Substitutions in a nanobody against an XdhC-CoxI domain-containing protein

The target is an XdhC-CoxI domain-containing protein from Veillonella: MKREFVRYLQGHERDTLAIATILQTQGSTPRKAGTTMVVHPDGSIFGTIGGGRAENEIRLSALDALKHKEAHRRITVDLNDDVAVKEGMVCGGNLDVWIETQNV

Starting nanobody, numbered sequentially rather than by an antibody scheme: QVQLVESGGGMVQPGGSLRLSCAASGFTDSYSAMSWVRRAPGKGPEWVSDIFDGSGVTWYADSVKGRFTISRDNAKNTLYLQMNSLKPEDTALYYCARYTFGYGGVTTHWGQGTQVTVSS

Folding the sequences together gives this model.
């Protein structure tokens, strides 16, 4: 966990939020294991998972976990049928992601 | 069997408005979230706005905030995007995406897109 990320979380200890962390990757992706982002209930983020479909699906899943007051959620994001992959704009692959919530 | 069909695109002058629709059919599960995603000529996809089932929690990209409004009519199984104060930069193929979050995974379906062209 990077220093700026730890400092950010310390400033938000009492806030409702989710933290998404990549556990492992398969195929070509712009991010690697350990990459982390914070998702706030209004849908805003701190940090990045690498943008695009993967980041947006992880953000949406984190918001869903907050809505349902789930303490944790593990998901796989499959990028192989992504519109961007089919159009030849990015490489496919999949991500295994851990989402944990705080103050739900 | 499952299908998302976008409509409502077209040509419009700068400053104009359009309302996009995305009709969903054939789905046997409940959706978790839906998005509008656009792809401008020569650019990669941009997530424009999201909406969640039930609560109606919404999100907008900074580029459209204040001008676009996402909404859903659950009775009609249709997602909408009201686009106001349109700019040439909004010219793109607009897709809807439907997500289901389940047992450790995300299932996503895409429409074929509807073209929006903003020009004099």

All structures and binding effects here are computed predictions, not experimental findings.

Basically, V57G in CDR2 pushes predicted binding upward from the starting design. The valine only grazes target P41, and the glycine has no lasting contact with the target. No new interaction explains the gain, though glycine may let the loop settle more comfortably. V57G is carried forward as the baseline, the best design so far.

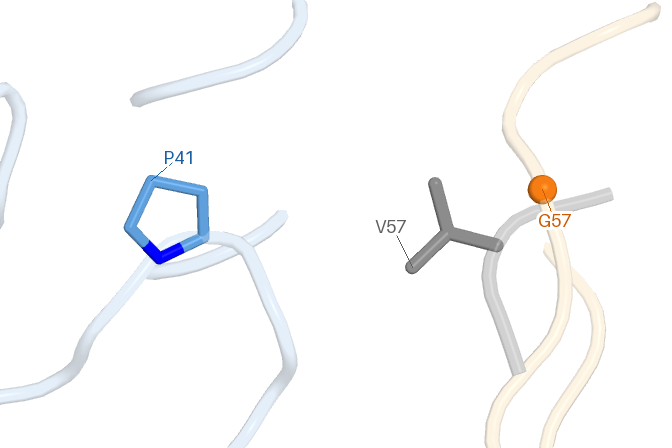
V57G near target P41, with the old side chain in gray, the new one in orange and target residues in blue. Throughout, dashed lines are the polar contacts of just the one model drawn; the text counts only contacts that most of the models share.

Against the baseline, S32D in CDR1 loses on predicted binding by a wide margin. The serine sits at the edge of contact with target D64, and with aspartate the complex cannot be placed reliably. Repulsion between neighboring carboxylates is a plausible cause. S32 stays.

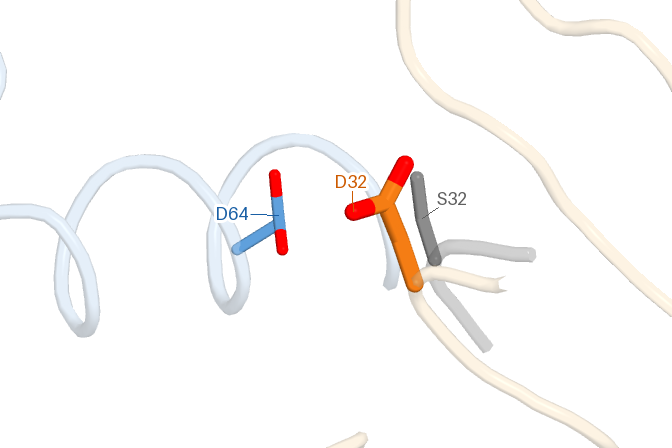
S32D shown with target D64.

The T108H variant, altered in CDR3, is predicted to bind the target worse. The threonine hydrogen bonds to target E57. Histidine keeps that bond and also lies against E57, while binder Y95 picks up contact with target A84. These contacts do not account for the decline, and the substitution is dropped.

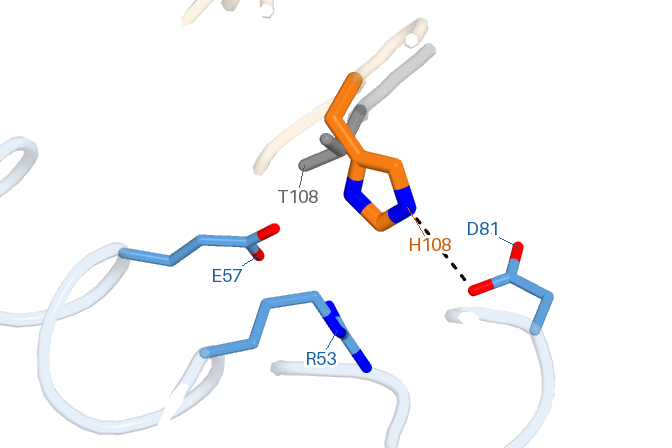
T108H with target R53, E57 and D81.

What is modeled next is D50W in CDR2, and it appears to impair binding. The aspartate forms a salt bridge with target R59 and rests against L60 on the same helix. Tryptophan covers target R59, L60 and L63 but cannot pair with the charge, and binder W59 loses its hold on target G43 and R59. The added nonpolar surface seems a poor exchange for those interactions, and D50 is retained.

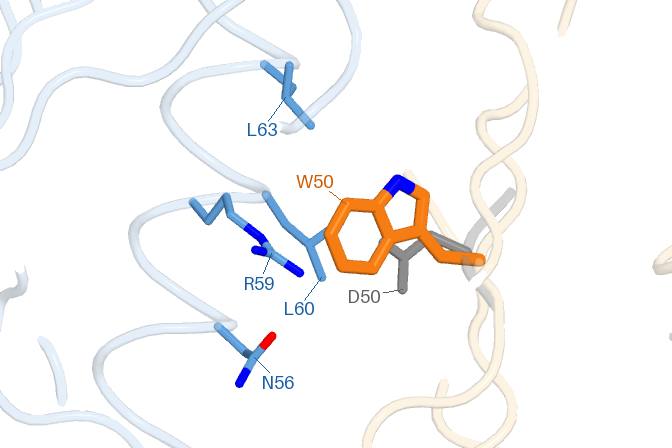
D50W with target N56, R59, L60 and L63.

D29F in CDR1 pushes predicted binding sharply downward. The aspartate has no persistent contact with the target, and the phenylalanine variant gives no dependable bound arrangement. There is no lost contact at this position to explain the result. The baseline still carries V57G alone.

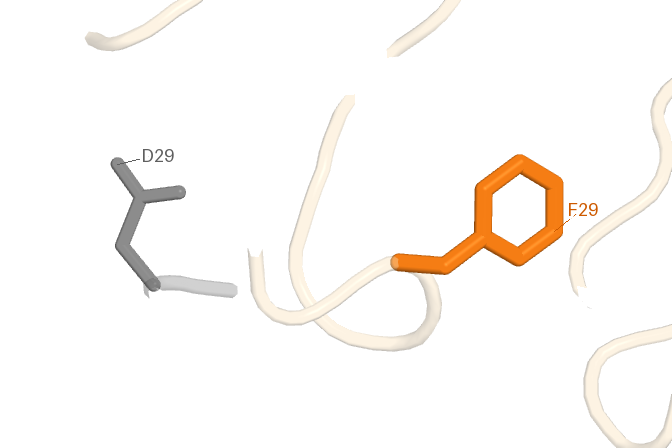
D29F, with the variant laid onto the earlier design's pose and no target residue near enough to draw.

Against the baseline, F101W in CDR3 loses heavily on computed binding. The phenylalanine lies across L60, S61 and D64 on the target helix. With tryptophan, the nanobody's position on the target becomes uncertain. The larger double ring may not fit a space that accommodates a single ring, and F101 is kept.

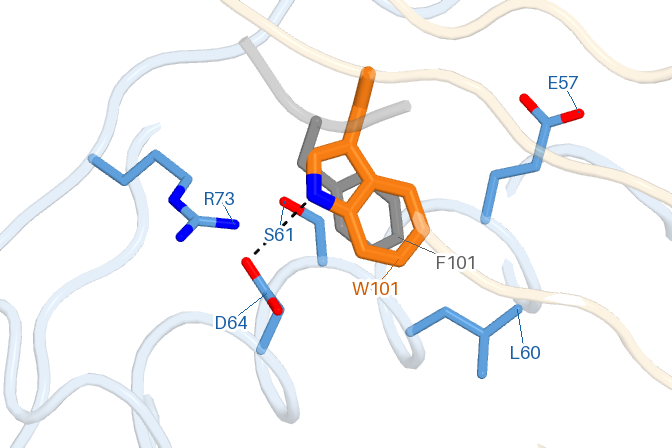
F101W with target E57, L60, S61, D64 and R73.

As for the G105R variant in CDR3, it is predicted to bind the target better. The glycine only brushes I75 and T76 on a target strand. Arginine lies along T76 and forms a salt bridge with target D78, and neighboring binder V106 gains contact with target V77. A long side chain with a positive tip seems suited to this strand, since it can cover the surface and still reach the acid. The baseline becomes V57G+G105R.

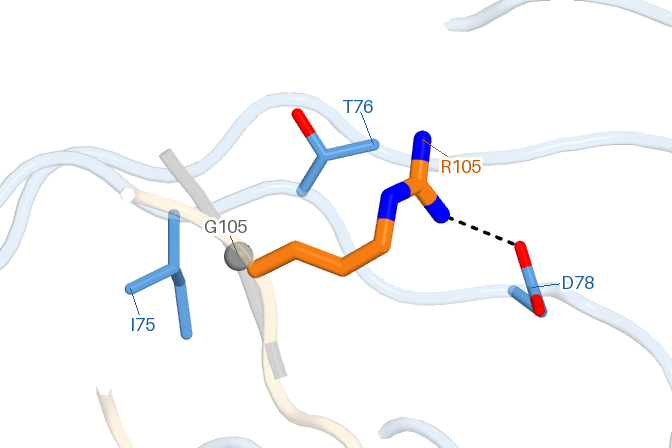
G105R with target I75, T76 and D78.

The design modeled here is V106P in CDR3, and it appears to weaken binding. The valine touches both E57 on the target helix and V77 on the target strand, whereas proline rests on target I75 alone. Losing that link between helix and strand may be the cost. Proline also restricts the backbone close to binder G104, which makes a main-chain hydrogen bond with target T76. V106 stays.

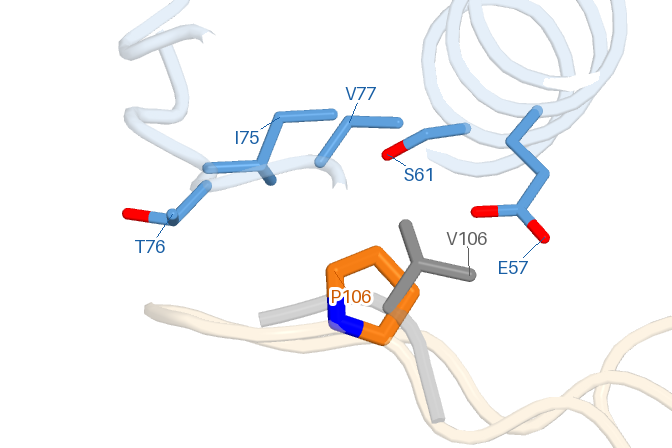
V106P with target E57, S61, I75, T76 and V77.

Basically, D50W+W59Y in CDR2 pushes predicted binding far downward. Binder W50 lies against target R59 and L60 without the aspartate's salt bridge. At binder position 59, tryptophan covers target G43 and R59, while tyrosine leaves R59, hydrogen bonds to the backbone of target P41 and touches D42, G43 and L63. Binder P45 and V106 also come away from target V83 and V77, respectively. D50W is unfavorable alone on an earlier baseline and probably contributes, but the share due to W59Y cannot be separated. Neither is kept.

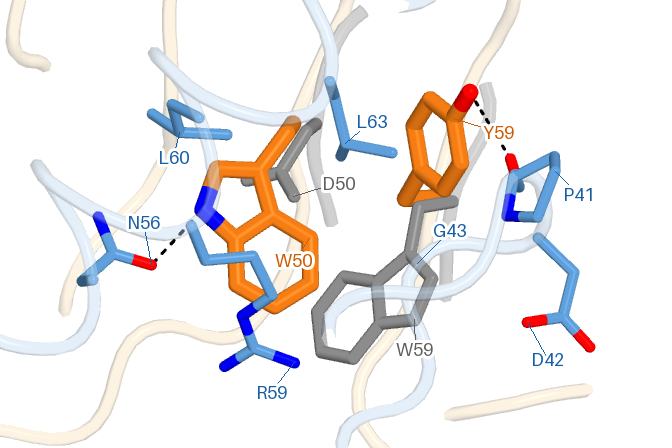
D50W+W59Y with target P41, D42, G43, N56, R59, L60 and L63.

Against the baseline that now includes G105R, D29F roughly ties on predicted binding. Neither side chain at this CDR1 position stays in contact with the target. Elsewhere, binder D53 gains a salt bridge with target K67, while binder P45, Y99 and V106 lose contact with target V83, E57 and V77, respectively. The contrast with the earlier D29F design suggests that the effect depends on the rest of the sequence, though the contacts do not show how. The baseline is unchanged.

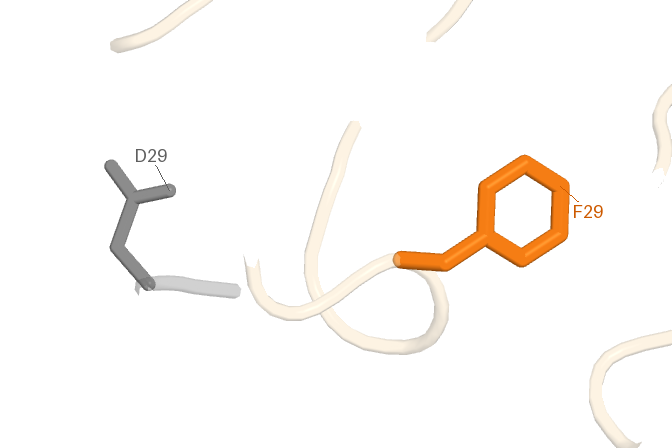
D29F, with the old binder laid onto the new pose and no target residue near enough to draw.

The Y99N variant in CDR3 is expected to bind the target far worse. The tyrosine rests against target E57 and L60, and the shorter asparagine hardly reaches either. The contacts of binder P45 with target V83 and binder V106 with target V77 are again absent. A small amide probably cannot replace the broad surface that the ring offers the helix. Y99 is retained.

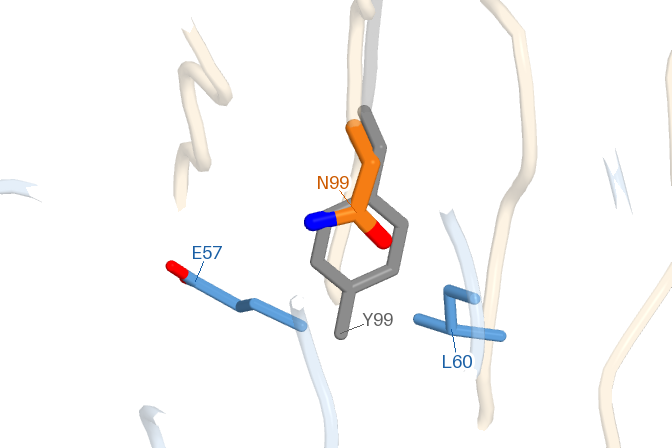
Y99N with target E57 and L60.

What is modeled in this case is Y31E+G54D, and it appears to enhance binding. Position 31 in CDR1 has no lasting target contact with either residue. In CDR2, G54 only skims target K67, whereas D54 forms a salt bridge with it, and binder D53 trades its backbone hydrogen bond to K67 for a second salt bridge. In the framework, R39 gains contact with target G88 and P45 moves from target V83 to M89. Binder R105 loses its salt bridge with target D78. Two carboxylates around one lysine are a plausible source of the gain, but neither substitution is tested alone, so the credit belongs to the pair. The baseline becomes Y31E+G54D+V57G+G105R.

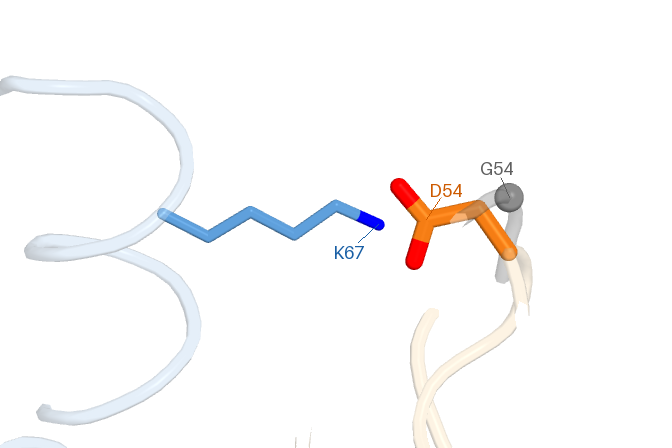
G54D with target K67.

D53E+Y99N pushes computed binding steeply downward. In CDR2, the aspartate pairs with target K67, but the longer glutamate keeps no regular target contact despite having the same charge. In CDR3, asparagine retains the tyrosine's contact with target L60 and loses the one with E57. Binder E31 comes close to the like charge of target D64, and framework R39, P45 and W47 lose their packing against target G88, M89 and G52, respectively. Y99N alone gives a large drop on the previous baseline, so the cost of D53E itself is unclear. Both are dropped.

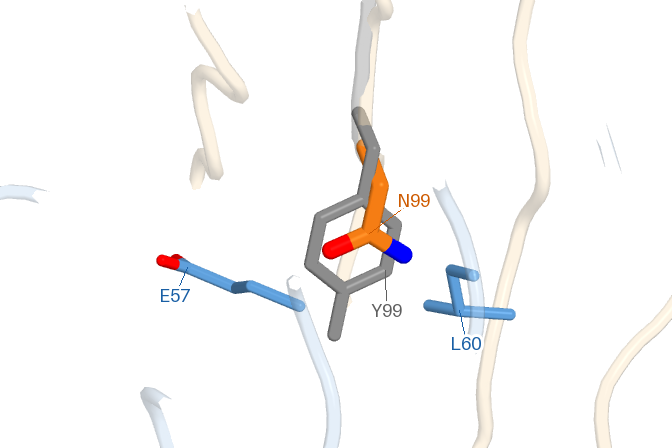
Y99N, from the D53E+Y99N design, with target E57 and L60.

Against the baseline, D50T in CDR2 loses badly on predicted binding. The aspartate pairs with target R59 and touches L60, and the threonine variant yields no trustworthy placement on the target. Threonine is small and uncharged, which suggests that the missing charge matters here even without the bulk of tryptophan. D50 stays.

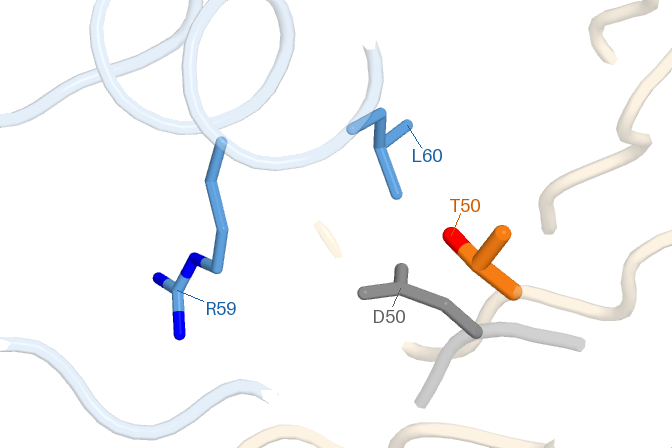
D50T with target R59 and L60.

With the F101M variant in CDR3, the prediction is much weaker binding. Methionine touches the same target residues as phenylalanine, L60, S61 and D64. Binder R105 regains its salt bridge with target D78, but binder R39, P45 and Y99 no longer lie against target G88, M89 and E57, respectively. The contacts at position 101 do not explain the drop, although a flexible chain may support the interface less well than a flat, rigid ring. F101 is kept.

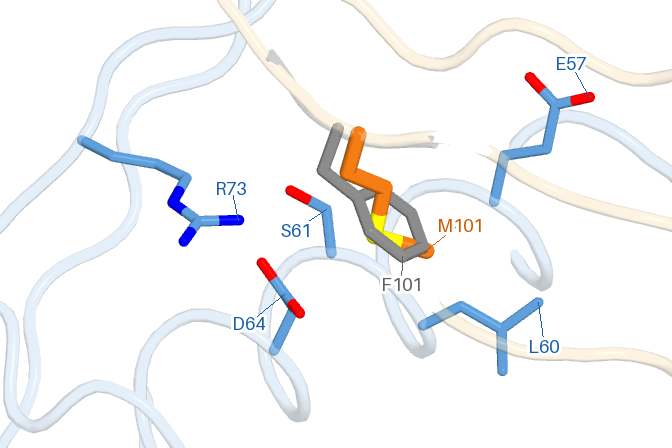
F101M with target E57, L60, S61, D64 and R73.

Modeled here is D50Y in CDR2, and it appears to impair binding. Tyrosine keeps the contact with target L60 and replaces the salt bridge with hydrogen bonds to target N56 and R59. Those bonds may make up for part of the lost charge pairing, which would fit a smaller decline than with threonine. The baseline keeps D50.

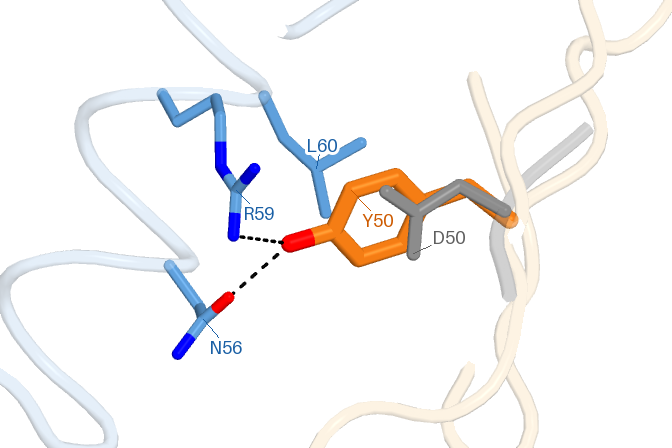
D50Y with target N56, R59 and L60.

Basically, W59G in CDR2 sends predicted binding a long way down. The tryptophan spans G43 on a target strand and R59 on the target helix, and glycine holds on to neither. Framework W47 shifts away from target G52 and R53 and onto R59, and binder E31 gains a hydrogen bond to target H68. Removing the large ring probably leaves a gap that these rearrangements cannot fill. W59 stays.

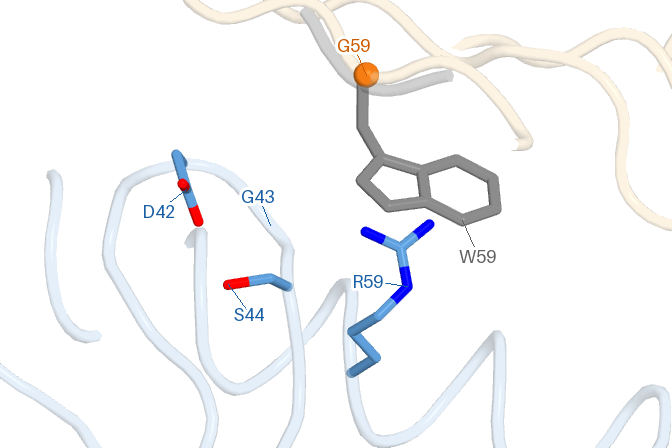
W59G with target D42, G43, S44 and R59.

Against the baseline, F101Y in CDR3 loses by a wide margin on modeled binding. The phenylalanine sits on target L60, S61 and D64, while the tyrosine variant has no reliable bound structure. The only addition is a hydroxyl at the tip of the ring, which may lack either room or a hydrogen-bonding partner. The substitution is dropped.

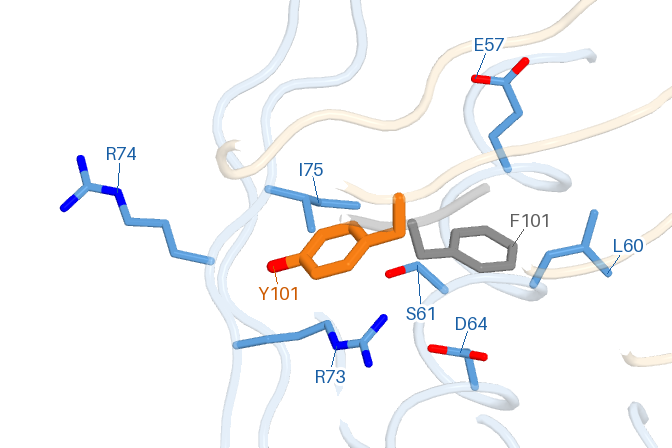
F101Y with target E57, L60, S61, D64, R73, R74 and I75.

The best design overall is Y31E+G54D+V57G+G105R. It is predicted to bind far better than the starting nanobody, and its interface is modeled with confidence.

Final sequence: QVQLVESGGGMVQPGGSLRLSCAASGFTDSESAMSWVRRAPGKGPEWVSDIFDDSGGTWYADSVKGRFTISRDNAKNTLYLQMNSLKPEDTALYYCARYTFGYGRVTTHWGQGTQVTVSS

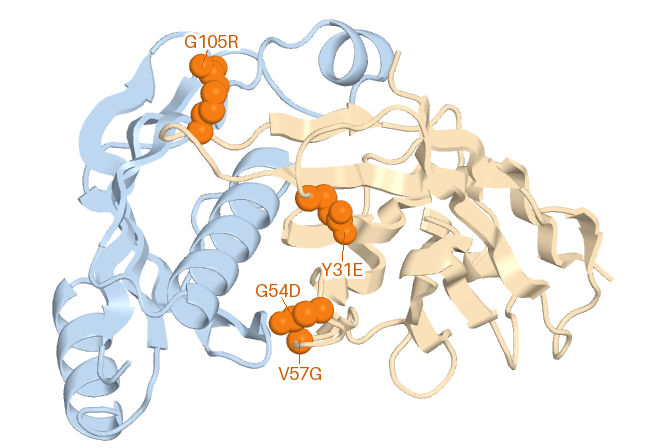
The whole final complex, with the target in pale blue, the binder in pale orange and the side chains that differ from the start as orange spheres.

The predictions favor a binder that covers the target helix from R53 to K67 with aromatic rings and pairs acids with its R59 and K67. Binder F52, Y99 and F101 gather around target L60, and binder W59 spans target G43 and R59. Position 101 favors phenylalanine strongly over tryptophan, tyrosine and methionine, and positions 59 and 99 favor their large rings over the small residues tried. Position 50 favors aspartate opposite target R59, with every neutral replacement tried faring worse. Binder D53 and D54 both pair with target K67, though the benefit of D54 is seen only together with E31.

Along the target strand, the predictions favor arginine over glycine at binder position 105, beside the main-chain hydrogen bond from binder G104 to target T76, even though the arginine's salt bridge does not persist in the final design. Glycine is preferred to valine at binder position 57, without a direct contact. Framework R39, P45, Y95 and W110 meet the target between V83 and M89, and framework W47 covers target G52, R53 and N56, but these positions, like F52, are not varied. The predictions disfavor an acid at binder position 32 near target D64, proline at 106, histidine at 108, and trading the salt bridge at position 50 for extra surface contact.